Mutating a nanobody against a Campylobacter lanienae outer membrane protein

The target is an outer membrane beta-barrel protein from Campylobacter lanienae.

Target sequence: MFKFKSTILILSLSTTFALANGYFIGFSGGLNHSSVNDDNNDLISDNNLLLSPKFGYQINNTHRYSISYEHGGKSSDSKSYDIELDRGVIANESVKYEFTSNKFLLGYDYTPLIWRNLRADIGVFAGYSFGKLNVEDGPTQDTSQAAPGYLDGFNYGAKLGALYEIGNRWDIEFGAKIMRTTYKSKDLDISFDIDGGKTHEVENNTFRLKQLDMGAYLGVSYRF

Starting nanobody, numbered sequentially rather than by an antibody scheme: EVQLVESGGGLVQPGGSLRLSCAASGRTSSIFRMAWFRQAPGQEREFVAGIRWSSGSTLYADSVRGRFTNSRDNSKNTLYLQMNSLRAEDTAVYYCAAFERRFRGGRLVGNPPRYWGQGTLVTVSS

The two are predicted to dock like this:
């Protein structure tokens, strides 16, 4: 009797300690709105899906430290421009931009108890993003080779949401998050001829992309 | 690189018709628009007609609208200019030009043309 009760108490304390501290692995999906701009020129404003596995460590059920990977699915948008073909000759031209991203993030979450199995989740994160910008010729879907292609840069953001505990080891995670990414400037030299090919010119174009992401997420995590 | 070769120029009477051709060869997949320009003696080169290569959408200078028709045959990578109701002021060397996609600050630009042909002479005279 007495040894059995002591064993139950030890197991209960061990279970409580395991739930408070430990490693966790998680996976989330998101519905996101992505805005991609180049020096205040809006290239993309579109919705996409986010997929994000993560791994981390939880302390006292209130502090989570994580590393994560986030895949941003393709976002695309068509923009129209007035271009000058000759002095006073204006053509309206439509192009399609496409963007994908892969982000690597370090995160911190403050997860205080709200009520019973529900915890708040207030988080910040920062990391590095690898993006790809493609340009397609409207209805024909031709791909331009003059686009910058691959880009990389720093990002940071915050989230506000909740964790719902299921059993001793599972959490359902949901909320909203916002991220900003600033890509390193990238130069692209473009050669062209004028005056019937008699004058050869080179123009250096600098791309300065920024990305703003705002979305909702839903995920699960497992505490070891 | 792309090469452009014009043909079809010649002598024609006022009110007559002429059809110019521009054959494109090489790495033509980079071209999104082609155009005809002309240069009369002592004048600056001016735009005549343009076509968006993928859609066939056309654009004309006011001086030729309703008289000239721009068209393309994508299977032959060939641009055509059908010139009707020709006038003495249409006398010029006609050039074929091609625009590649270029971006300036993330925006598409299309001036100046990337490739030019050698030109073909059109003379409208009695």
């Amino acid at each position: 009797m007495f040894k059995f009760k002591s064993t139950i108490l030890i197991l209960s304390l061990s279970t409580t300690f395991a739930l408070a501290n430990g490693y966790f692995i998680g996976f989330s999906g998101g519905l996101n709105h992505s805005s991609v701009n180049d020096d205040n020129n809006d290239l993309i404003s579109d919705n996409n899906l986010l997929l994000s596995p993560k791994f981390g460590y939880q302390i006292n059920n209130t502090h989570r430290y994580s590393i994560s990977y986030e895949h941003g699915g393709k976002s695309s948008d068509s923009k129209s421009y007035d271009i000058e073909l000759d002095r006073g000759v204006i053509a309206n031209e439509s192009v399609k931009y496409e963007f994908t991203s892969n982000k690597f993030l370090l995160g911190y979450d403050y997860t205080p108890l709200i009520w019973r199995n529900l915890r708040a989740d207030i988080g910040v994160f920062a990391g590095y993003s690898f993006g790809k910008l493609n340009v397609e010729d409207g209805p024909t879907q031709d791909t331009s080779q003059a686009a910058p292609g691959y880009l990389d840069g720093f990002n940071y953001g915050a989230k506000l949401g909740a964790l719902y505990e299921i059993g001793n080891r599972w959490d359902i995670e949901f909320g909203a998050k916002i991220m900003r990414t600033t890509y390193k400037s990238k130069d692209l030299d473009i050669s062209f001829d004028i005056d019937g090919g008699k004058t050869h010119e080179v123009e250096n174009n600098t791309f300065r992309l920024k990305q703003l992401d705002m979305g909702a997420y839903l995920g699960v995590s497992y505490r070891f | 690189e792309v090469q452009l070769v014009e043909s079809g120029g010649g002598l024609v009477q006022p009110g007559g018709s002429l059809r110019l051709s521009c054959a494109a060869s090489g790495r033509t997949s980079s071209i999104f628009r082609m155009a005809w320009f002309r240069q009369a003696p002592g004048q600056e080169r001016e735009f005549v007609a343009g076509i968006r290569w993928s859609s066939g959408s056309t654009l004309y200078a006011d001086s030729v609208r309703g008289r000239f028709t721009n068209s393309r045959d994508n299977s032959k990578n060939t641009l055509y200019l059908q010139m009707n109701s020709l006038r003495a002021e249409d006398t010029a060397v006609y050039y074929c030009a091609a625009f590649e996609r270029r971006f300036r600050g993330g925006r598409l630009v299309g001036n100046p043309p990337r490739y030019w042909g050698q030109g073909t002479l059109v003379t409208v005279s009695s």

All structures, and all judgments of whether binding rises, falls or holds, are computed rather than measured.

Trial 1. What do Arg101Glu and Pro113Val, both in the binder's CDR3, do to the starting design?

Result: The pair is predicted to impair binding severely, and no reliable pose emerges. Arg101 forms a salt bridge with target Asp137, which a glutamate might repel, while Pro113 only grazes target Asp193 and Ile194. Neither mutation can be blamed individually. The starting design remains the parent.

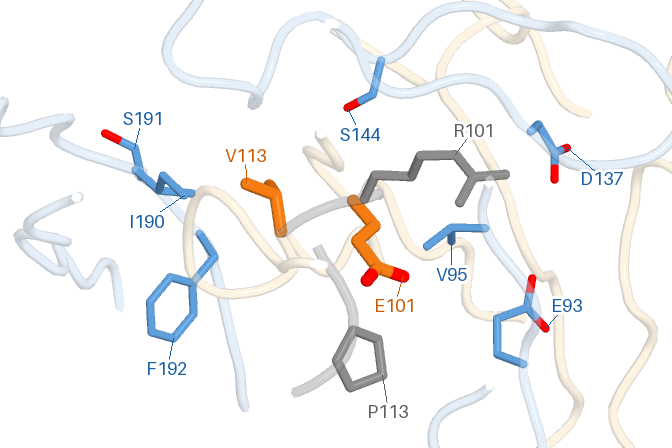
Arg101Glu and Pro113Val laid onto the parent's pose, with old side chains gray, new ones orange and target residues, including Asp137 and Phe192, blue. These views use one predicted model apiece and draw its polar contacts as dashes; the text counts only contacts that most of the models share.

Trial 2. How does Gly110Thr in CDR3 fare?

Result: It is expected to enhance affinity. The glycine hardly reaches the target's Ile83 to Leu85 strand, whereas threonine rests against Glu84 and hydrogen bonds to its backbone. This grip on the strand may outweigh losses elsewhere, including the salt bridge from binder Arg104 to target Glu203. Thr110 joins the parent.

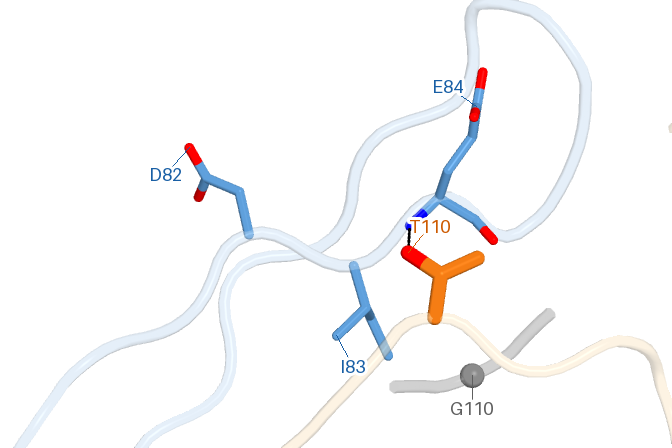
Gly110Thr beside target Asp82, Ile83 and Glu84.

Trial 3. What happens with Phe32Val in CDR1?

Result: The variant is predicted to bind far worse. The parent's ring lies against target Ile83 and Glu93, and with valine the complex cannot be modelled confidently. The shorter side chain probably cannot cover the same surface. Phe32 stays.

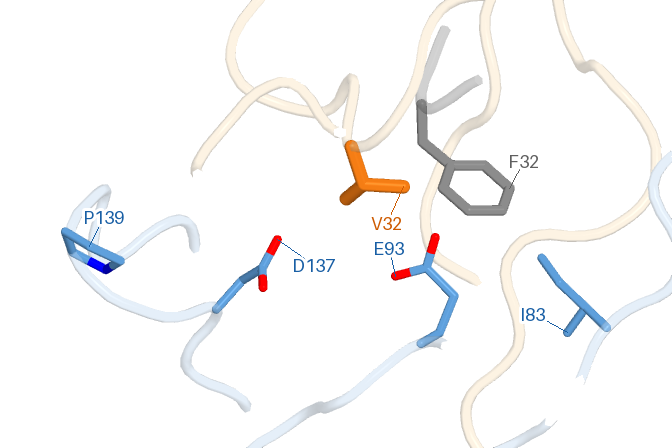
Phe32Val with target Ile83, Glu93 and Pro139.

Trial 4. What comes of combining Val109Ser and Pro113Arg in CDR3?

Result: Together they are predicted to improve binding. Position 109 only brushes target Ile83 with either side chain. Pro113 has no consistent contact in this parent, but arginine lies against target Phe192 and pairs with Glu203. In the framework, binder Arg45 gains a salt bridge to target Asp86, and binder Glu1 a backbone hydrogen bond to target Asp193. The credit cannot be divided, and both mutations are carried forward.

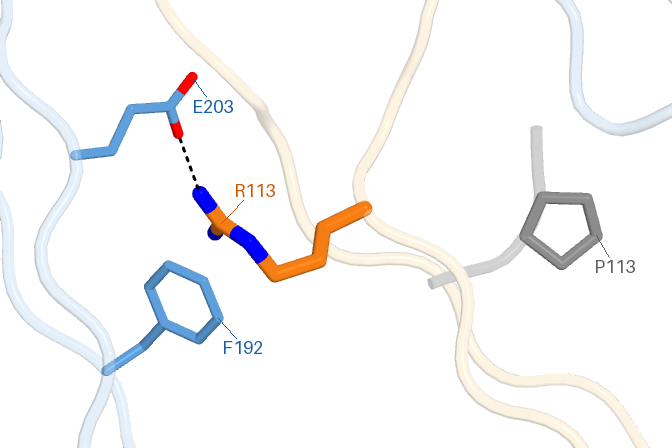
Pro113Arg with target Phe192 and Glu203.

Trial 5. Does Arg33Tyr in CDR1 change anything?

Result: It is predicted to be harmless, with no clear gain. Arginine touches target Leu85 and Ala91, and tyrosine keeps only the Leu85 contact, while binder Arg52 adds a hydrogen bond to the backbone of target Asn92. These changes may roughly cancel. The parent keeps Arg33.

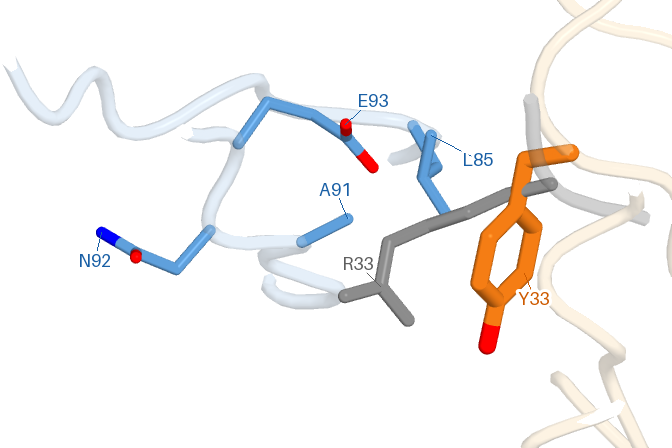
Arg33Tyr among target Leu85, Ala91, Asn92 and Glu93.

Trial 6. What is the effect of Arg102Ser with Arg107Ile in CDR3?

Result: This combination is expected to reduce affinity sharply. Serine gives up Arg102's salt bridge to target Glu203, while isoleucine still meets target Asn41 and Tyr81 as Arg107 does. The pose shifts, and binder Glu1 loses hold of target Asp193. Removing two positive charges near an acid-rich surface may be costly, though either mutation could be responsible. Both are dropped.

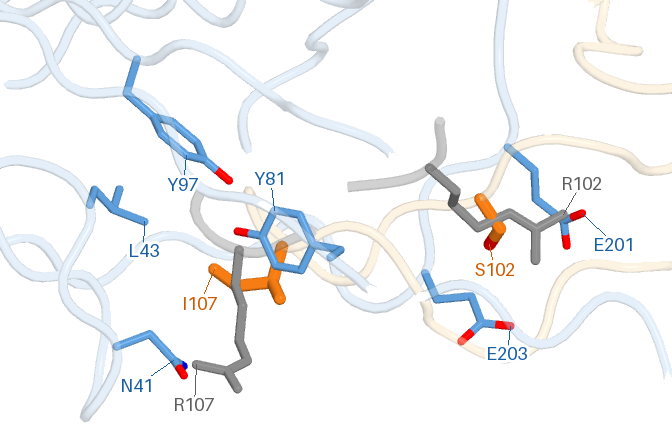
Arg102Ser and Arg107Ile with target Asn41, Tyr81 and Glu203.

Trial 7. How does the binder respond to Gly105Arg in CDR3?

Result: It is predicted to bind much worse. Gly105 hydrogen bonds through its backbone to target Asn205. Arginine loses that bond and merely skims target Asp39 and Thr206, and the neighboring binder Gly106 loses its backbone bond to target Asp38. This stretch may need glycine's small size or flexibility. Gly105 is retained.

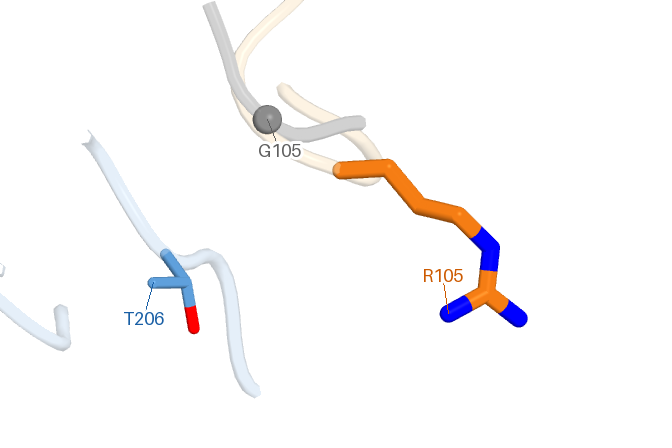
Gly105Arg beside target Thr206.

Trial 8. What follows from Arg33Gln in CDR1 plus Phe103Leu in CDR3?

Result: The two are predicted to be very harmful together. Glutamine keeps target Leu85 but loses Ala91, as the tolerated tyrosine does. Phe103 spans target Val95, Val135, Asp137 and Ala146, of which leucine holds only Ala146, though it adds a backbone hydrogen bond to Asn205. Losing the ring is the likelier cause, but it is not tested separately here. The parent is unchanged.

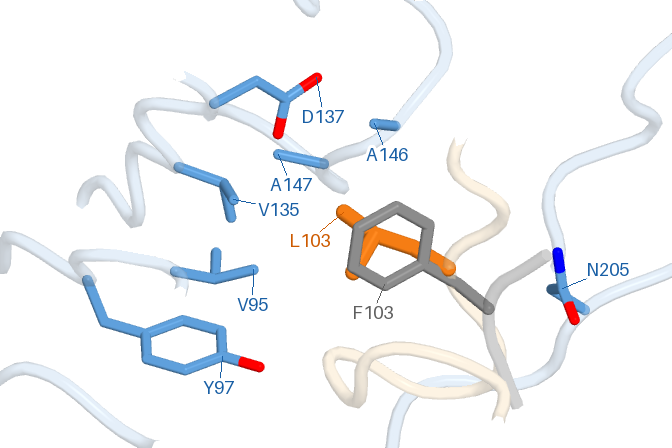
Phe103Leu with target Val95, Val135, Asp137 and Ala146.

Trial 9. What about Phe103Glu on its own?

Result: It is predicted to impair binding greatly. No dependable pose is found, so glutamate's contacts are unknown. The phenylalanine covers a largely nonpolar patch bordered by target Asp137, probably a poor home for a negative charge. Together with the leucine variant, this suggests a need for a broad hydrophobic side chain. Phe103 stays.

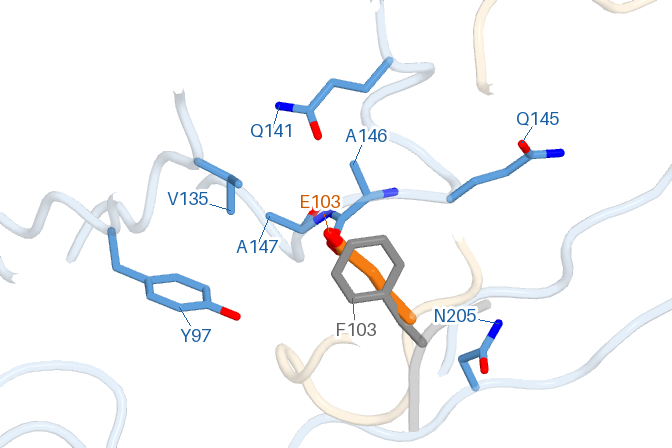
Phe103Glu with target Tyr97, Val135 and Ala146.

Trial 10. What does Gly105His do?

Result: It is expected to reduce affinity substantially. Histidine preserves glycine's backbone hydrogen bond to target Asn205, adds one to Asn41 and leans on Asp39, while binder Ser54 loses contact with target Pro139. These contacts do not explain so large a drop, and strain in the loop is one possibility. The mutation is discarded.

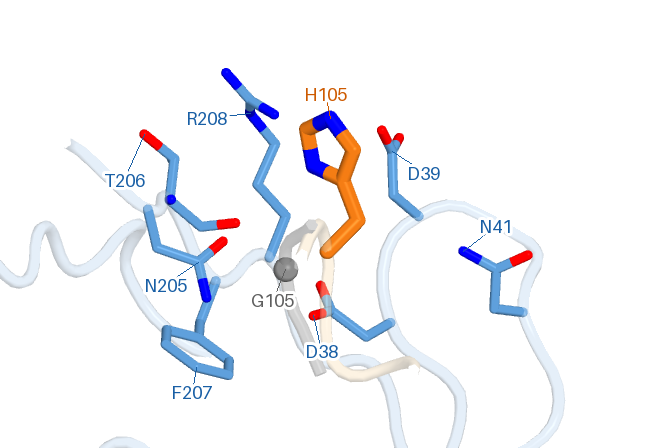
Gly105His with target Asp39, Asn41 and Asn205.

Trial 11. How does Arg113Ile compare with the parent?

Result: It is expected to leave affinity about the same. Isoleucine still sits against target Phe192 but cannot form arginine's salt bridge with Glu203. That bridge therefore seems dispensable, and any benefit from this position may come from covering the ring. The parent keeps Arg113.

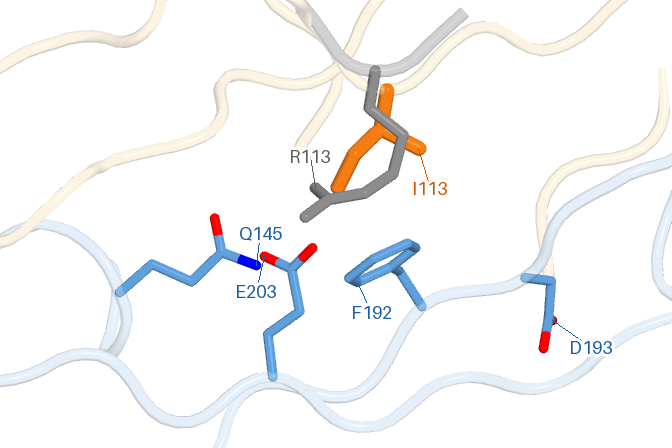
Arg113Ile with target Phe192 and Glu203.

Trial 12. What happens with Arg101Gln?

Result: This mutation is predicted to be helpful. In the parent, arginine forms salt bridges with target Glu93 and Asp137. Glutamine instead engages a target loop, hydrogen bonding to Thr140, to the backbone of Asp142 and, through its own backbone, to Gln145. Binder Ser29 also gains a hydrogen bond to target Asp142. A neutral amide may suit this polar loop without the repulsion that the glutamate of trial 1 risks. Gln101 enters the parent.

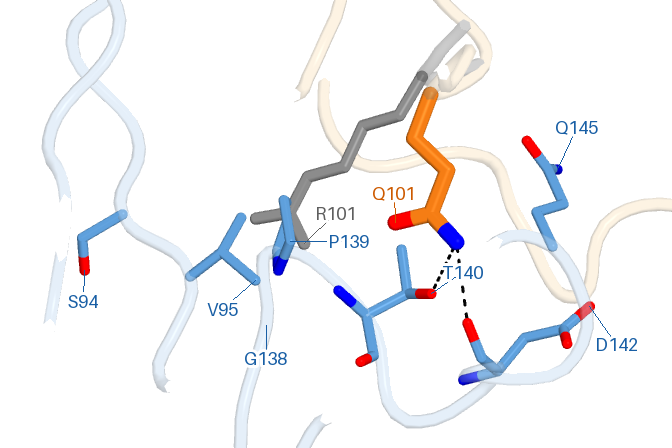
Arg101Gln with target Thr140, Asp142 and Gln145.

Trial 13. What is the outcome of Arg107Ala?

Result: The variant is predicted to bind far worse. Alanine still touches target Asn41 and Tyr81, and binder Glu1 loses a hydrogen bond to the backbone of target Asp195, so the contacts explain little. Arginine's length or charge may matter, which would also fit the isoleucine in trial 6. Arg107 remains.

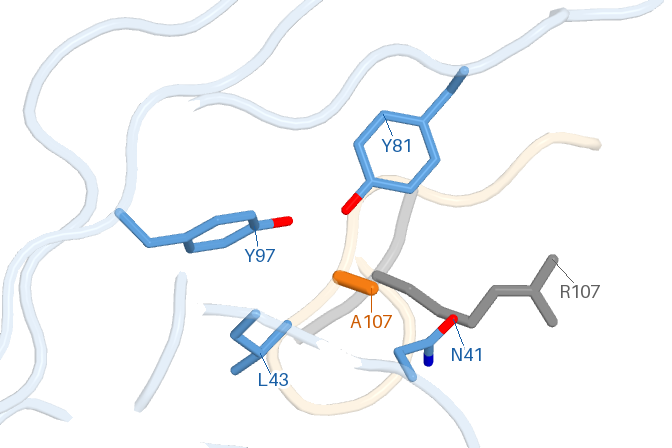
Arg107Ala with target Asn41, Leu43 and Tyr81.

Trial 14. How does Phe99Leu in CDR3 turn out?

Result: It is predicted to be very harmful. Both side chains contact target Leu85, but with leucine, binder Phe32 no longer reaches Leu85 and binder Ser29 loses its bond to target Asp142. The ring may help hold CDR1 in position. Phe99 is kept.

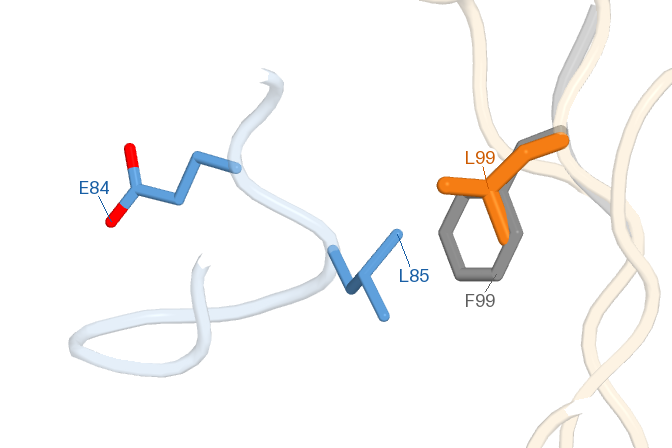
Phe99Leu beside target Glu84 and Leu85.

Trial 15. What does Gly105Asp bring?

Result: It is expected to reduce affinity greatly. The backbone hydrogen bond to target Asn205 survives, while binder Pro112 loses contact with target Glu84. Basic, aromatic and acidic replacements all fare badly at position 105, which points to space or backbone shape rather than charge. The glycine stays.

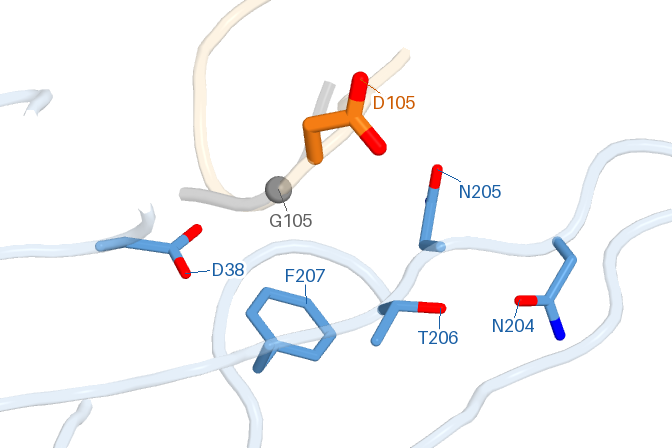
Gly105Asp with target Asp38, Asn205 and Thr206.

Trial 16. What is the effect of Leu108Phe in CDR3?

Result: It is predicted to impair binding severely. Leucine nestles among target Tyr81, Ile83, Val95 and Pro139, whereas phenylalanine keeps only Tyr81 and Val95. A flat, rigid ring probably fits this hollow less well than a branched chain. Leu108 is retained.

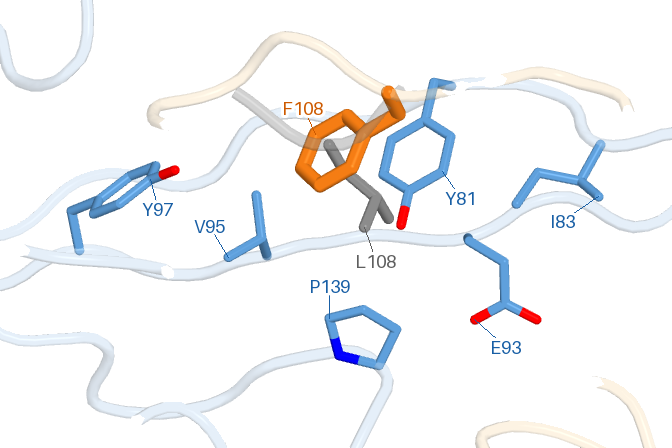
Leu108Phe among target Tyr81, Ile83, Val95 and Pro139.

The best design overall comes from trial 12 and carries Arg101Gln, Val109Ser, Gly110Thr and Pro113Arg. It is predicted to bind far better than the starting nanobody, with a confidently modelled interface.

Final sequence: EVQLVESGGGLVQPGGSLRLSCAASGRTSSIFRMAWFRQAPGQEREFVAGIRWSSGSTLYADSVRGRFTNSRDNSKNTLYLQMNSLRAEDTAVYYCAAFEQRFRGGRLSTNPRRYWGQGTLVTVSS

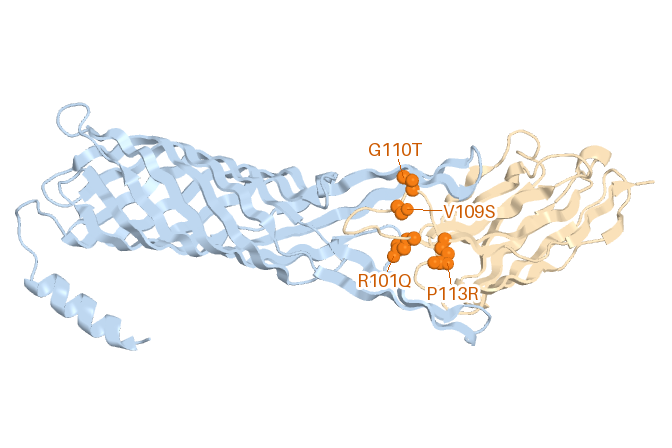
The final complex, with the target pale blue, the binder pale orange and side chains that differ from the start as orange spheres.

Against this target, the predictions favor well-fitted hydrophobic side chains on the exposed strands. On the binder, that means phenylalanine at 32 over target Ile83 and Leu85, at 99 against Leu85 and at 103 by Val95 and Ala146, with leucine at 108 beside Tyr81. They also favor neutral hydrogen-bonding residues, with Gln101 at the target's Thr140 to Gln145 loop and Thr110 along Glu84.

Binder Gly105 is best left to bond with target Asn205 through its backbone, and Arg107 to lie against target Asn41 and Tyr81. The case for binder Arg102 at target Glu203 rests only on a paired mutation. There is more freedom at binder position 33, which accepts tyrosine, and at 113, where arginine or isoleucine can cover target Phe192.

The changes to avoid are shrinking the three phenylalanines, placing a ring at 108, adding a side chain at 105, shortening Arg107, and putting glutamate at 103 or, less certainly, at 101. Although the target's surface is rich in acidic residues, the predictions do not reward every salt bridge, and fit appears to count for more.